The site on this Campylobacter sputorum ModE family transcriptional regulator posed a problem of mixed chemistry. Its strands presented lysines alongside acidic side chains, while its loops offered backbone groups, an asparagine and a little hydrophobic surface. A binder had to repay the cost of stripping water from those polar groups while fitting closely against the rest.

Target sequence: MNELDAKIVECQNSDSLHRFILETIVGKIAFVTLEVKDLDISKIGFKESVVGIAKSGEFSFSNQIKIEISAIKKGEILSLVSGVKNGFTINSMITTSSLTRLGLEVGQEAIFLIKATDIFII

Starting nanobody: QVQLVESGGGLVQPGGSLRLSCVASGFLSKNDYVNWFRQAPGKEREFVAGVAGQTKMEYYADSVKGRFTVSRDDAKNTVYLQMNSLKPEDTGVYYCKRENSETDPLLWGQGTQVTVSS

This is the structural model for those sequences.
């Protein structure tokens, strides 16, 4: 699980739908939720399994974090890819076939992708 | 093109303190992060500390937590690194670097030398 400190810098709502922009150690993060009316956000999380990886392109993911791959733990079916930005590590769990197809290697710059709806408050 | 100039380095005994300055020309964007890095002889540059532009959120490498404090004065276009309880392993050239989502500068300044030695 990825967990990081966050501070609200923008908030937009329509009825019960809230969109936050959060300032974090890895940059600004968009977070969208239906259920939060309390604006006291200090820490957020997202699962390793919801973090996508791309090398380039245009995506609907609101959160596109440019990051350097720092470690790869290769399994038979699943692989853990770690990226570091500003001294902070984000982990991504992808299939090993995807790791191979993308040719991901330590030291490469990549884009970690996280949907605004896949983020939760801790 | 934004230029960053580091200053305030010097020779200090273990346990001593130094305050580094990073002066930026023309930047006051709330999207800018300013990070401190250091490089010891024969080693790669490593992240030390940084500060976000809008909330002034501070973040630190584990090796300096509790000893170093980063701060930001946007009115003076300056970021500071207060280094306390200095150790010989803190010796190196210290650099500051601006980072935001709109630009990707790859240039490093000349840095400021910090030497911790008895």
């Amino acid at each position: 699980m990825n967990e990081l400190d966050a501070k609200i810098v923008e908030c937009q709502n329509s009825d019960s739908l809230h969109r936050f922009i959060l300032e974090t150690i890895v940059g600004k993060i968009a977070f969208v939720t239906l259920e939060v009316k309390d604006l006291d956000i200090s820490k957020i999380g997202f699962k390793e399994s919801v973090v996508g990886i791309a090398k380039s392109g245009e995506f609907s993911f609101s959160n596109q974090i440019k990051i350097e791959i720092s470690a790869i733990k290769k399994g038979e079916i699943l692989s853990l890819v770690s990226g570091v930005k500003n001294g902070f590590t984000i982990n991504s769990m992808i299939t090993t076939s995807s790791l191979t197809r993308l040719g991901l290697e330590v030291g490469q710059e990549a884009i970690f992708l996280i949907k605004a709806t896949d983020i939760f408050i801790i | 093109q934004v230029q960053l100039v580091e200053s305030g380095g010097g020779l200090v005994q273990p346990g001593g303190s130094l305050r580094l300055s990073c002066v930026a020309s023309g930047f006051l964007s709330k999207n800018d992060y300013v990070n401190w890095f250091r490089q010891a002889p024969g080693k790669e540059r490593e992240f030390v500390a940084g500060v976000a532009g809008q909330t002034k959120m501070e973040y630190y490498a584990d090796s300096v937590k509790g000893r170093f404090t980063v701060s930001r004065d946007d009115a003076k276009n300056t970021v500071y690194l207060q280094m306390n309880s200095l150790k010989p392993e803190d010796t190196g050239v210290y650099y500051c670097k601006r980072e935001n989502s709109e630009t990707d500068p790859l240039l490093w300044g000349q840095g400021t030398q910090v030497t911790v030695s008895s």

Numbering is sequential along each chain, not by an antibody scheme. Every structure and outcome here was computed, and none was tested at the bench. Each design made a few swaps in the template, the best nanobody so far, and was compared with it. Residues are the binder's unless assigned to the target.

## Design 1

The first design combined Y33F, Q54T, T55S and D104T. Tyr33 in CDR1 had hydrogen-bonded to the backbone of target Thr24. In CDR2, Gln54 and Thr55 had bonded to target Lys28 and Glu23 respectively, and Asp104 in CDR3 had paired with target Lys66. For predicted binding, the set was very harmful, leaving no reliable pose. Phenylalanine lacks tyrosine's hydroxyl, a plausible cost, though the other swaps confounded it.

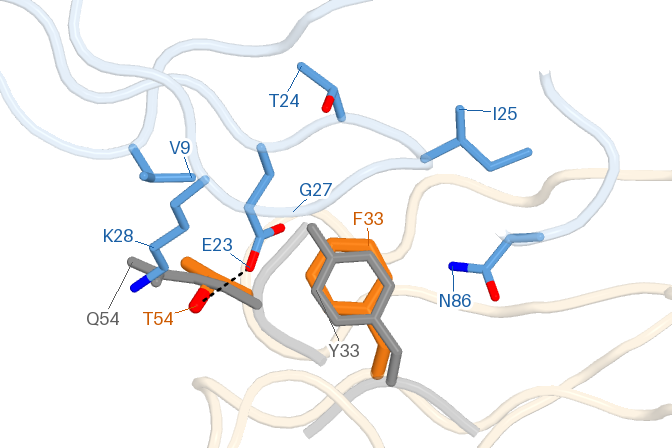
Y33F and Q54T near target Glu23, Thr24 and Lys28, with old side chains gray, new ones orange and target residues blue. The close-ups each come from a single predicted structure, whose polar contacts are dashed; only those that persist from model to model count as bonds in the text.

## Design 2

Y33R, A52G, Q54R and K56R replaced Tyr33 and Gln54 along with Ala52, which rested on target Glu23, and Lys56, which only grazed it. These swaps were expected to weaken binding severely, and the nanobody could not be placed convincingly. Arginines near target Lys28 may have been repelled.

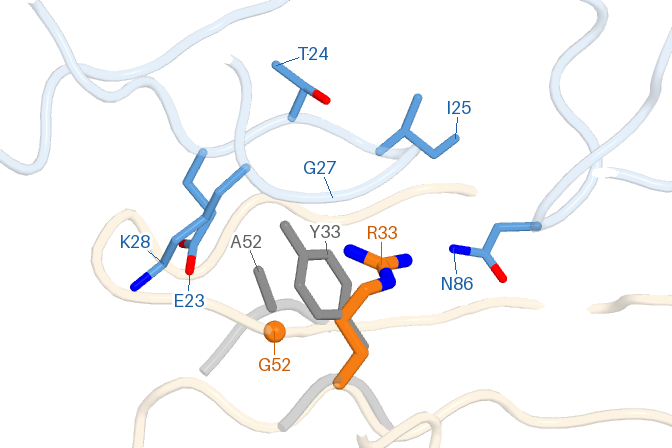
Y33R and A52G laid onto the template's pose near target Glu23, Thr24 and Lys28.

## Design 3

Y33D removed the ring lying on target Gly27, and M57N the CDR2 methionine covering target Ala6, Lys7 and Thr24. With both, the modelled grip was far worse and the pose uncertain. Short polar side chains probably could not replace that packing.

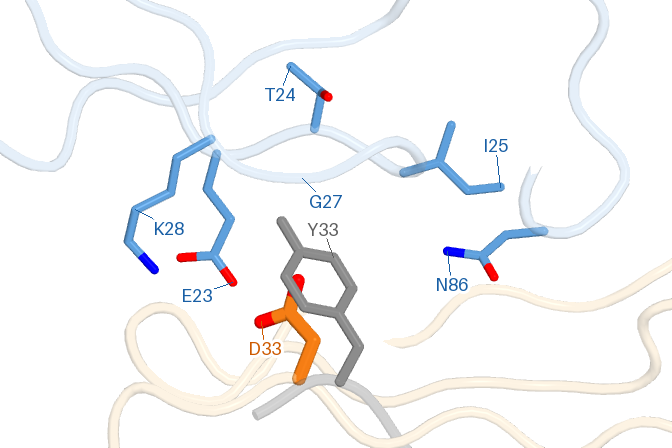
Y33D near target Thr24, Ile25 and Gly27.

## Design 4

K30Y, N31H, Y33T and K56R altered Tyr33, two lysines at the edge of the interface, and Asn31, a hydrogen-bond partner of target Lys28. What they did, basically, was slash predicted binding. No dependable pose emerged, perhaps because threonine was too short to reach the target backbone from position 33.

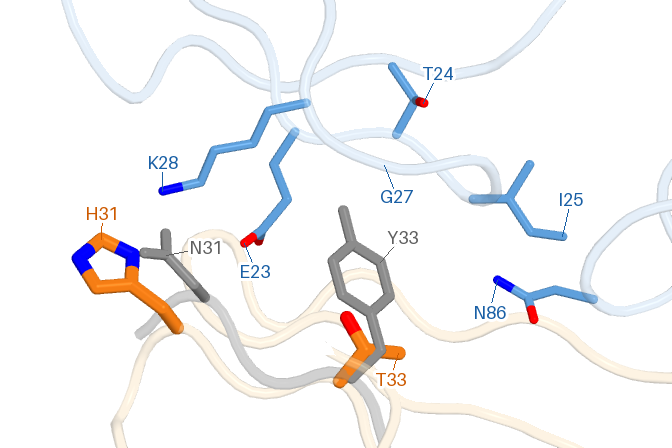
Y33T and N31H laid onto the template's pose near target Thr24, Gly27 and Lys28.

## Design 5

Y33D returned with D104N, which neutralized the partner of target Lys66. For computed binding, the pair was highly damaging, and placement was again unreliable. Losing Tyr33 was common to every design so far, making it the leading suspect.

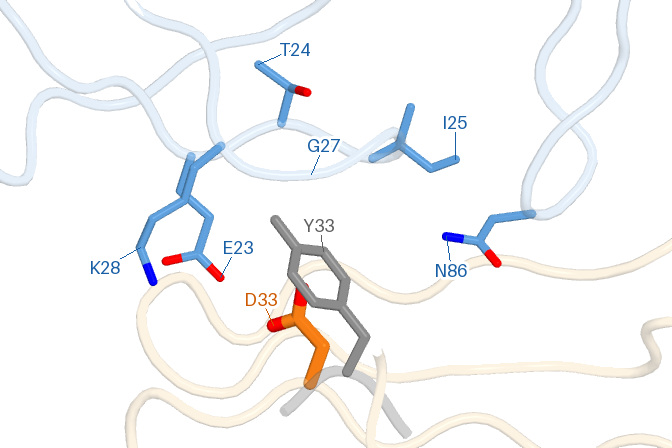
Y33D beside target Thr24, Ile25 and Gly27.

## Design 6

N35R replaced the CDR1 asparagine bonded to target Asn86, while D104E lengthened the acid facing target Lys66. This was expected to weaken binding greatly, and no credible complex formed. Since glutamate kept the charge, the arginine seemed likelier to have disturbed a closely spaced polar contact.

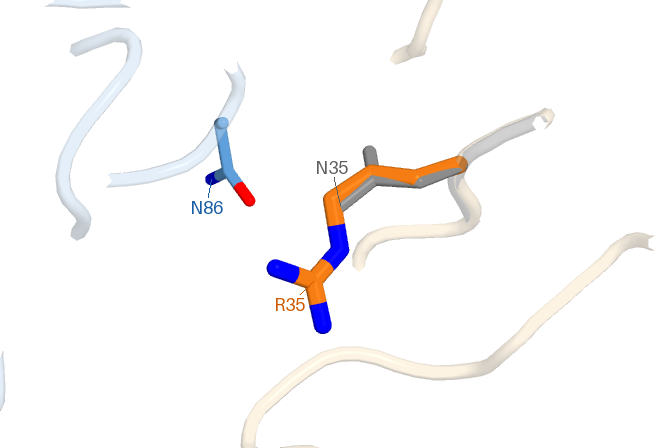
N35R laid onto the template's pose beside target Asn86.

## Design 7

Q54R and T55F changed neighbors whose backbones both bonded to target Glu23; Gln54 also lay against target Val9, and Thr55 against target Lys7. The nanobody was predicted to grip far worse, without a settled pose. Phenylalanine brought bulk but no hydroxyl for the glutamate, and arginine put positive charge near target Lys28.

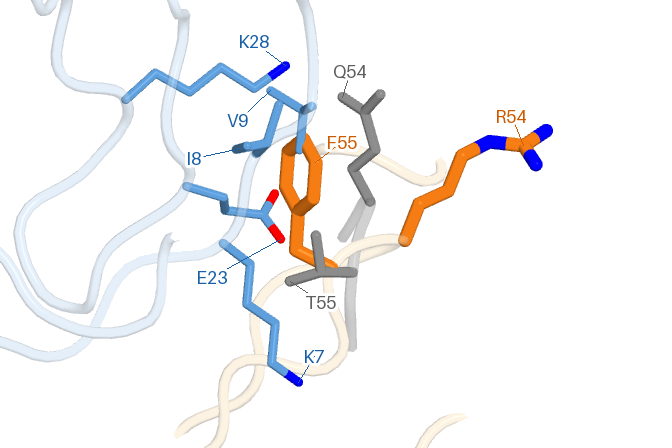
T55F and Q54R laid onto the template's pose near target Lys7, Val9, Glu23 and Lys28.

## Design 8

V34M changed a CDR1 residue with no lasting target contact, and Q54E charged the glutamine bonded to target Lys28. What they did was boost predicted binding, and this became the template. Glu54 formed a salt bridge with the lysine while keeping its contacts with target Val9 and Glu23, and Tyr33 gained packing on target Ile25. The bridge probably outweighed repulsion from nearby Glu23, although Met34, still out of contact, could have helped indirectly.

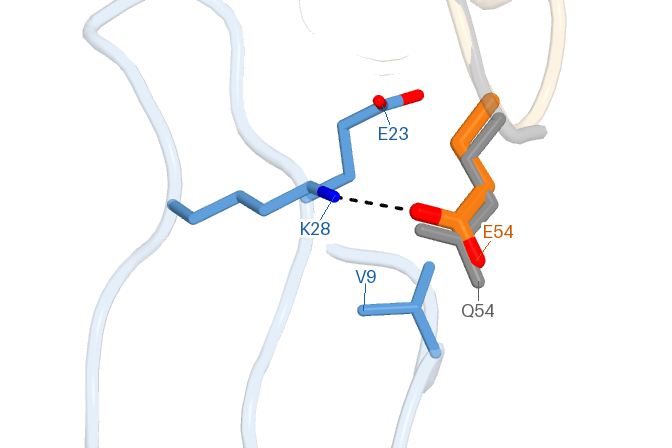
Q54E among target Val9, Glu23 and Lys28.

## Design 9

S29T altered a CDR1 position away from the target, and N31D the asparagine bonded to target Lys28. For modelled binding, the pair was beneficial, and both were carried forward. Thr29 stayed clear, while Asp31 turned the hydrogen bond into a salt bridge. Adding complementary charge without changing shape was the likely advantage.

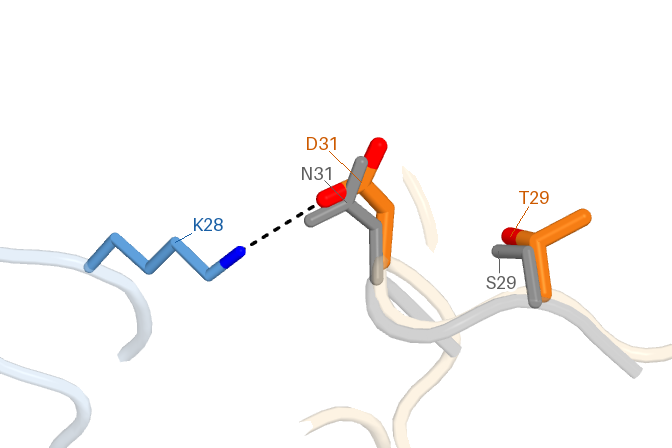
N31D and S29T with target Lys28.

## Design 10

Y33D, E54W, K56H and S101I replaced Tyr33, now bonded to the backbone of target Thr24 and Gly27, and Glu54, paired with target Lys28. Lys56 and Ser101 had merely brushed the target. The swaps were expected to weaken binding drastically, and the pose became unreliable. Giving up both the tyrosine and a salt bridge was probably too much.

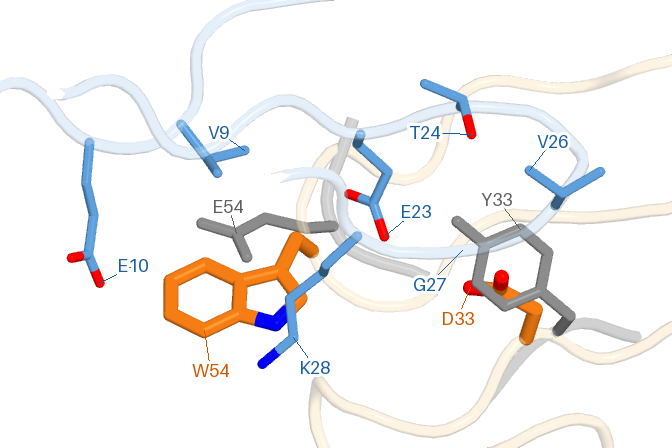
Y33D and E54W near target Val9, Thr24, Gly27 and Lys28.

## Design 11

N35S, Y59R, E99M and S101G centered on target Asn86, which Asn35 bonded to and Glu99 in CDR3 only skimmed. Tyr59 in CDR2 lay across it and target Ile25, while Ser101 grazed target Lys66. The computed grip was much worse, with no trustworthy placement. Serine may have fallen short of the asparagine, and arginine likely covered the isoleucine less well than a ring.

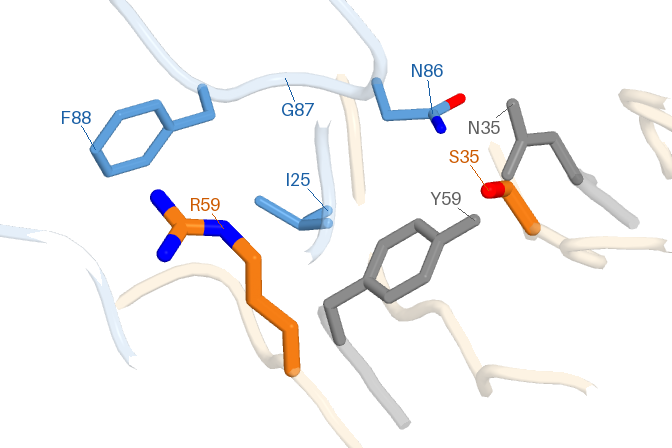
Y59R and N35S near target Ile25, Asn86 and Gly87.

## Design 12

A52T enlarged the alanine against target Glu23, and D104S replaced an aspartate that had no steady contact in this template. Basically, they left predicted binding as it was, and the template stood. Thr52 added a hydrogen bond to the glutamate, Met57 reached target Ile25, and Ser104 stayed unengaged. Tyr33 lost its bond to target Gly27, so gains and losses may have cancelled.

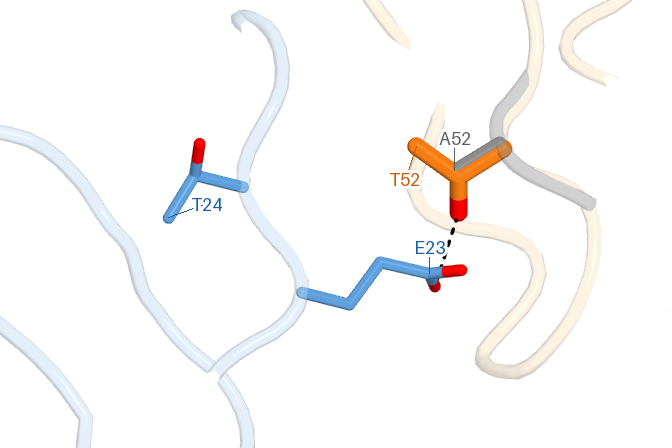
A52T beside target Glu23 and Thr24.

## Design 13

Y33I removed the tyrosine spanning the target loop from Thr24 to Gly27, and E99Y the glutamate skimming target Asn86. For predicted binding, this was very harmful, and no firm pose remained. Isoleucine could not hydrogen-bond through its side chain, suggesting that hydrophobicity alone was insufficient at position 33.

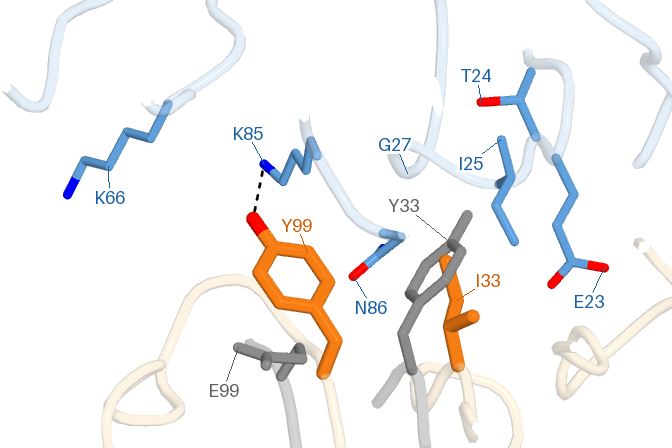
Y33I and E99Y near target Thr24, Ile25, Lys85 and Asn86.

## Design 14

D31P removed an acid paired with target Lys28, and M57L the methionine over target Ala6, Lys7 and Thr24. They were expected to weaken binding sharply, and the complex was left ill-defined. Proline sacrificed the charge and may have bent CDR1, while branched leucine may have fitted less well than flexible methionine.

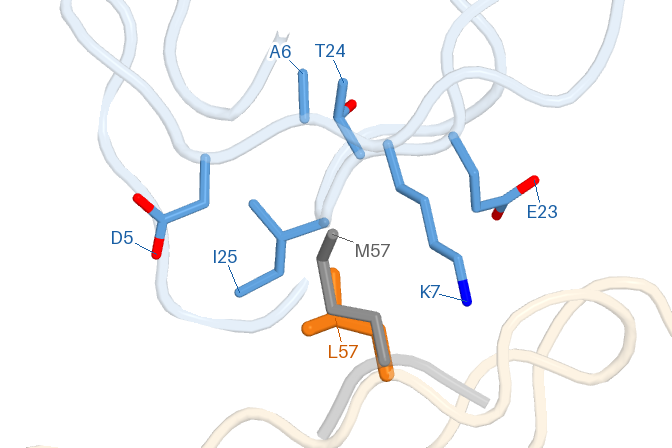
M57L near target Ala6, Lys7 and Thr24.

## Design 15

K30S, A52T, E58T and P105E came together. Lys30 had grazed target Glu23 and Lys28, Ala52 had rested on that glutamate, and Glu58 and Pro105 had made no steady contact. With these swaps the nanobody was predicted to grip better, and it became the template.

Thr52 hydrogen-bonded to target Glu23, and Glu99 regained a salt bridge to target Lys85 present at the start, although Met57 left target Thr24. Ser30 remained marginal, and Thr58 and Glu105 stayed out of contact. Since A52T had brought no net gain in design 12, its companions probably mattered, perhaps by reducing positive charge near the target's lysines.

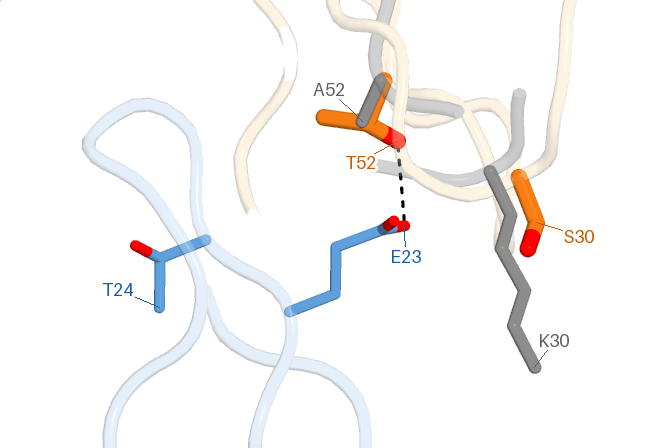
A52T and K30S with target Glu23 and Thr24.

## Design 16

T52N and T55N replaced the threonines that packed against and bonded to target Glu23. What this did was cut modelled binding steeply, leaving the pose unresolved. Asparagine can also donate hydrogen bonds, so the threonines' shape and hydroxyl placement probably counted.

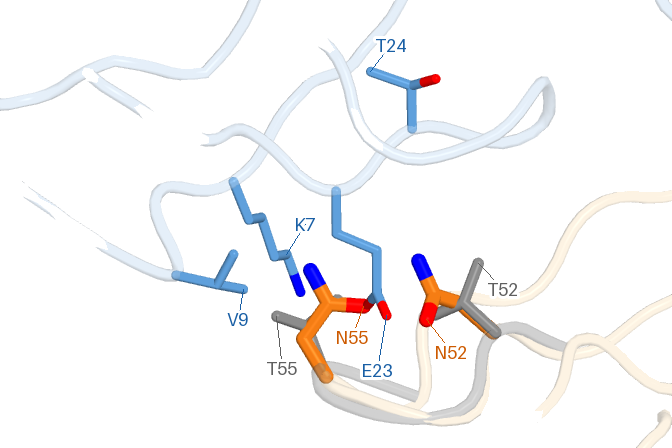
T55N and T52N laid onto the template's pose near target Lys7 and Glu23.

## Design 17

M57Y replaced the methionine now covering target Asp5, Ala6, Lys7 and Ile25, and D104Y an aspartate once more paired with target Lys66. For computed binding, the pair was severely harmful. Tyr57 only brushed target Asp5, and Tyr104 target Lys28. Asp31 also lost its salt bridge and Tyr33 its packing on target Ile25, suggesting that the added bulk shifted the interface.

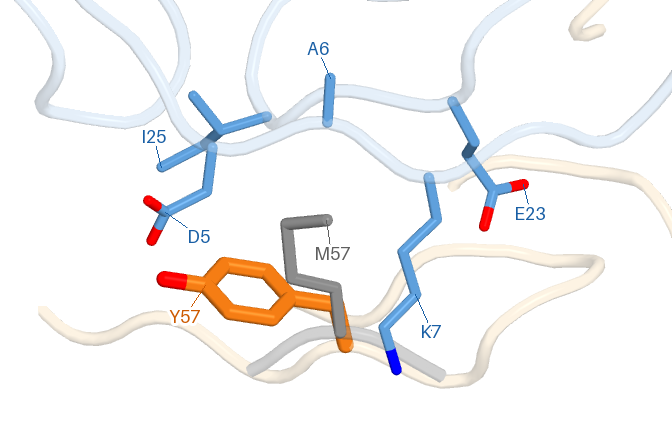
M57Y near target Asp5, Ala6, Lys7 and Ile25.

## Design 18

D31P and Y33K removed a partner of target Lys28 and the ring on target Thr24, Ile25 and Gly27. They were expected to weaken binding greatly. Pro31 made no lasting contact, and Lys33 held only target Ile25, by packing and a backbone bond. Gly53 gained a bond to target Glu23 and Glu99 one to target Asn86, but Asn35 and Tyr59 lost their hold on that asparagine. The rearrangement apparently could not repay the lost ring and salt bridge.

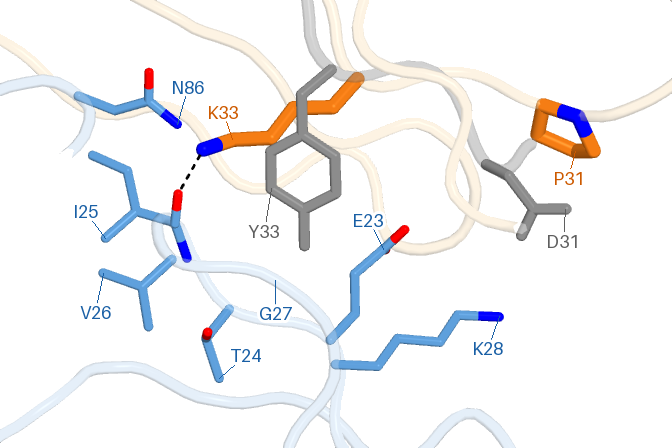
Y33K and D31P near target Thr24, Ile25, Gly27 and Lys28.

## Design 19

N35D charged the partner of target Asn86, and E99Y replaced the acid paired with target Lys85. The predicted grip was far worse, so the template stayed. Asp35 only grazed the asparagine, and Tyr99 found no steady contact. Unlike at position 31, this new carboxylate had no salt bridge to repay its desolvation, which may have compounded the loss at position 99.

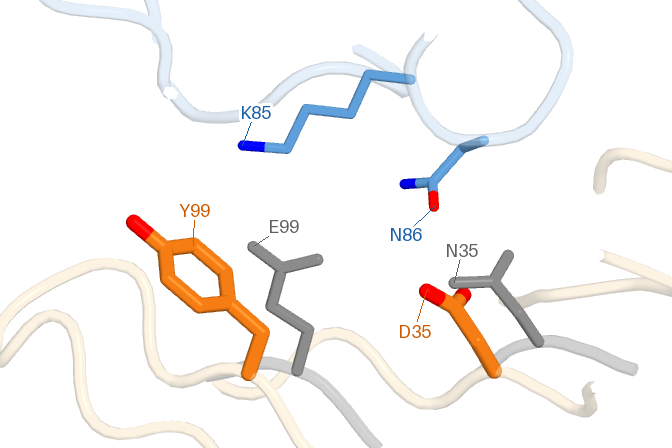
E99Y and N35D beside target Lys85 and Asn86.

## What the site asked of a binder

Design 15 was the best overall, with a confidently modelled interface and predicted binding far better than the start. It carried S29T, K30S, N31D, V34M, A52T, Q54E, E58T and P105E.

Final nanobody: QVQLVESGGGLVQPGGSLRLSCVASGFLTSDDYMNWFRQAPGKEREFVAGVTGETKMTYYADSVKGRFTVSRDDAKNTVYLQMNSLKPEDTGVYYCKRENSETDELLWGQGTQVTVSS

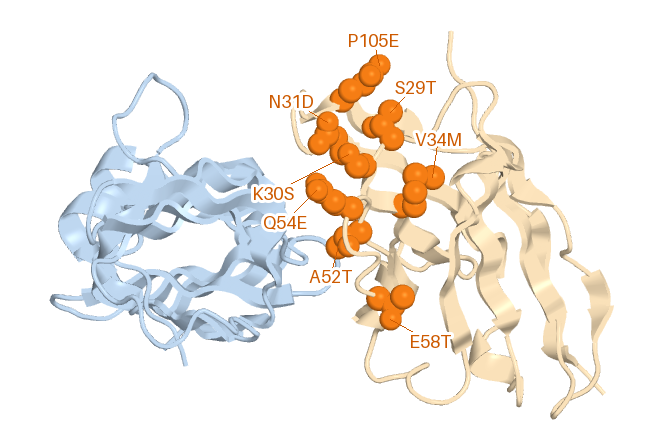
The final complex, with the target pale blue, the binder pale orange and side chains that differ from the start as orange spheres.

No swap was tried alone, so preferences at single positions remained inferences. The predictions favored acids facing the target's lysines: Asp31 and Glu54 at Lys28 above all, with Glu99 at Lys85 and, less consistently, Asp104 at Lys66. Target Glu23 was best met by compact hydroxyl-bearing side chains, Thr55 and possibly Thr52, together with the CDR2 backbone.

The uncharged contacts favored keeping what was already there. Tyr33 supplied a ring and a hydroxyl to the target's Thr24 to Gly27 loop, and every design replacing it fared far worse. Flexible Met57 covered target Asp5 to Lys7, while neutral Asn35, aromatic Tyr59 and the untested framework Phe47 surrounded target Asn86. The predictions argued against positive charge near target Lys28, proline at 31, charge at 35, and bulky rings at 54, 55, 57 or 99.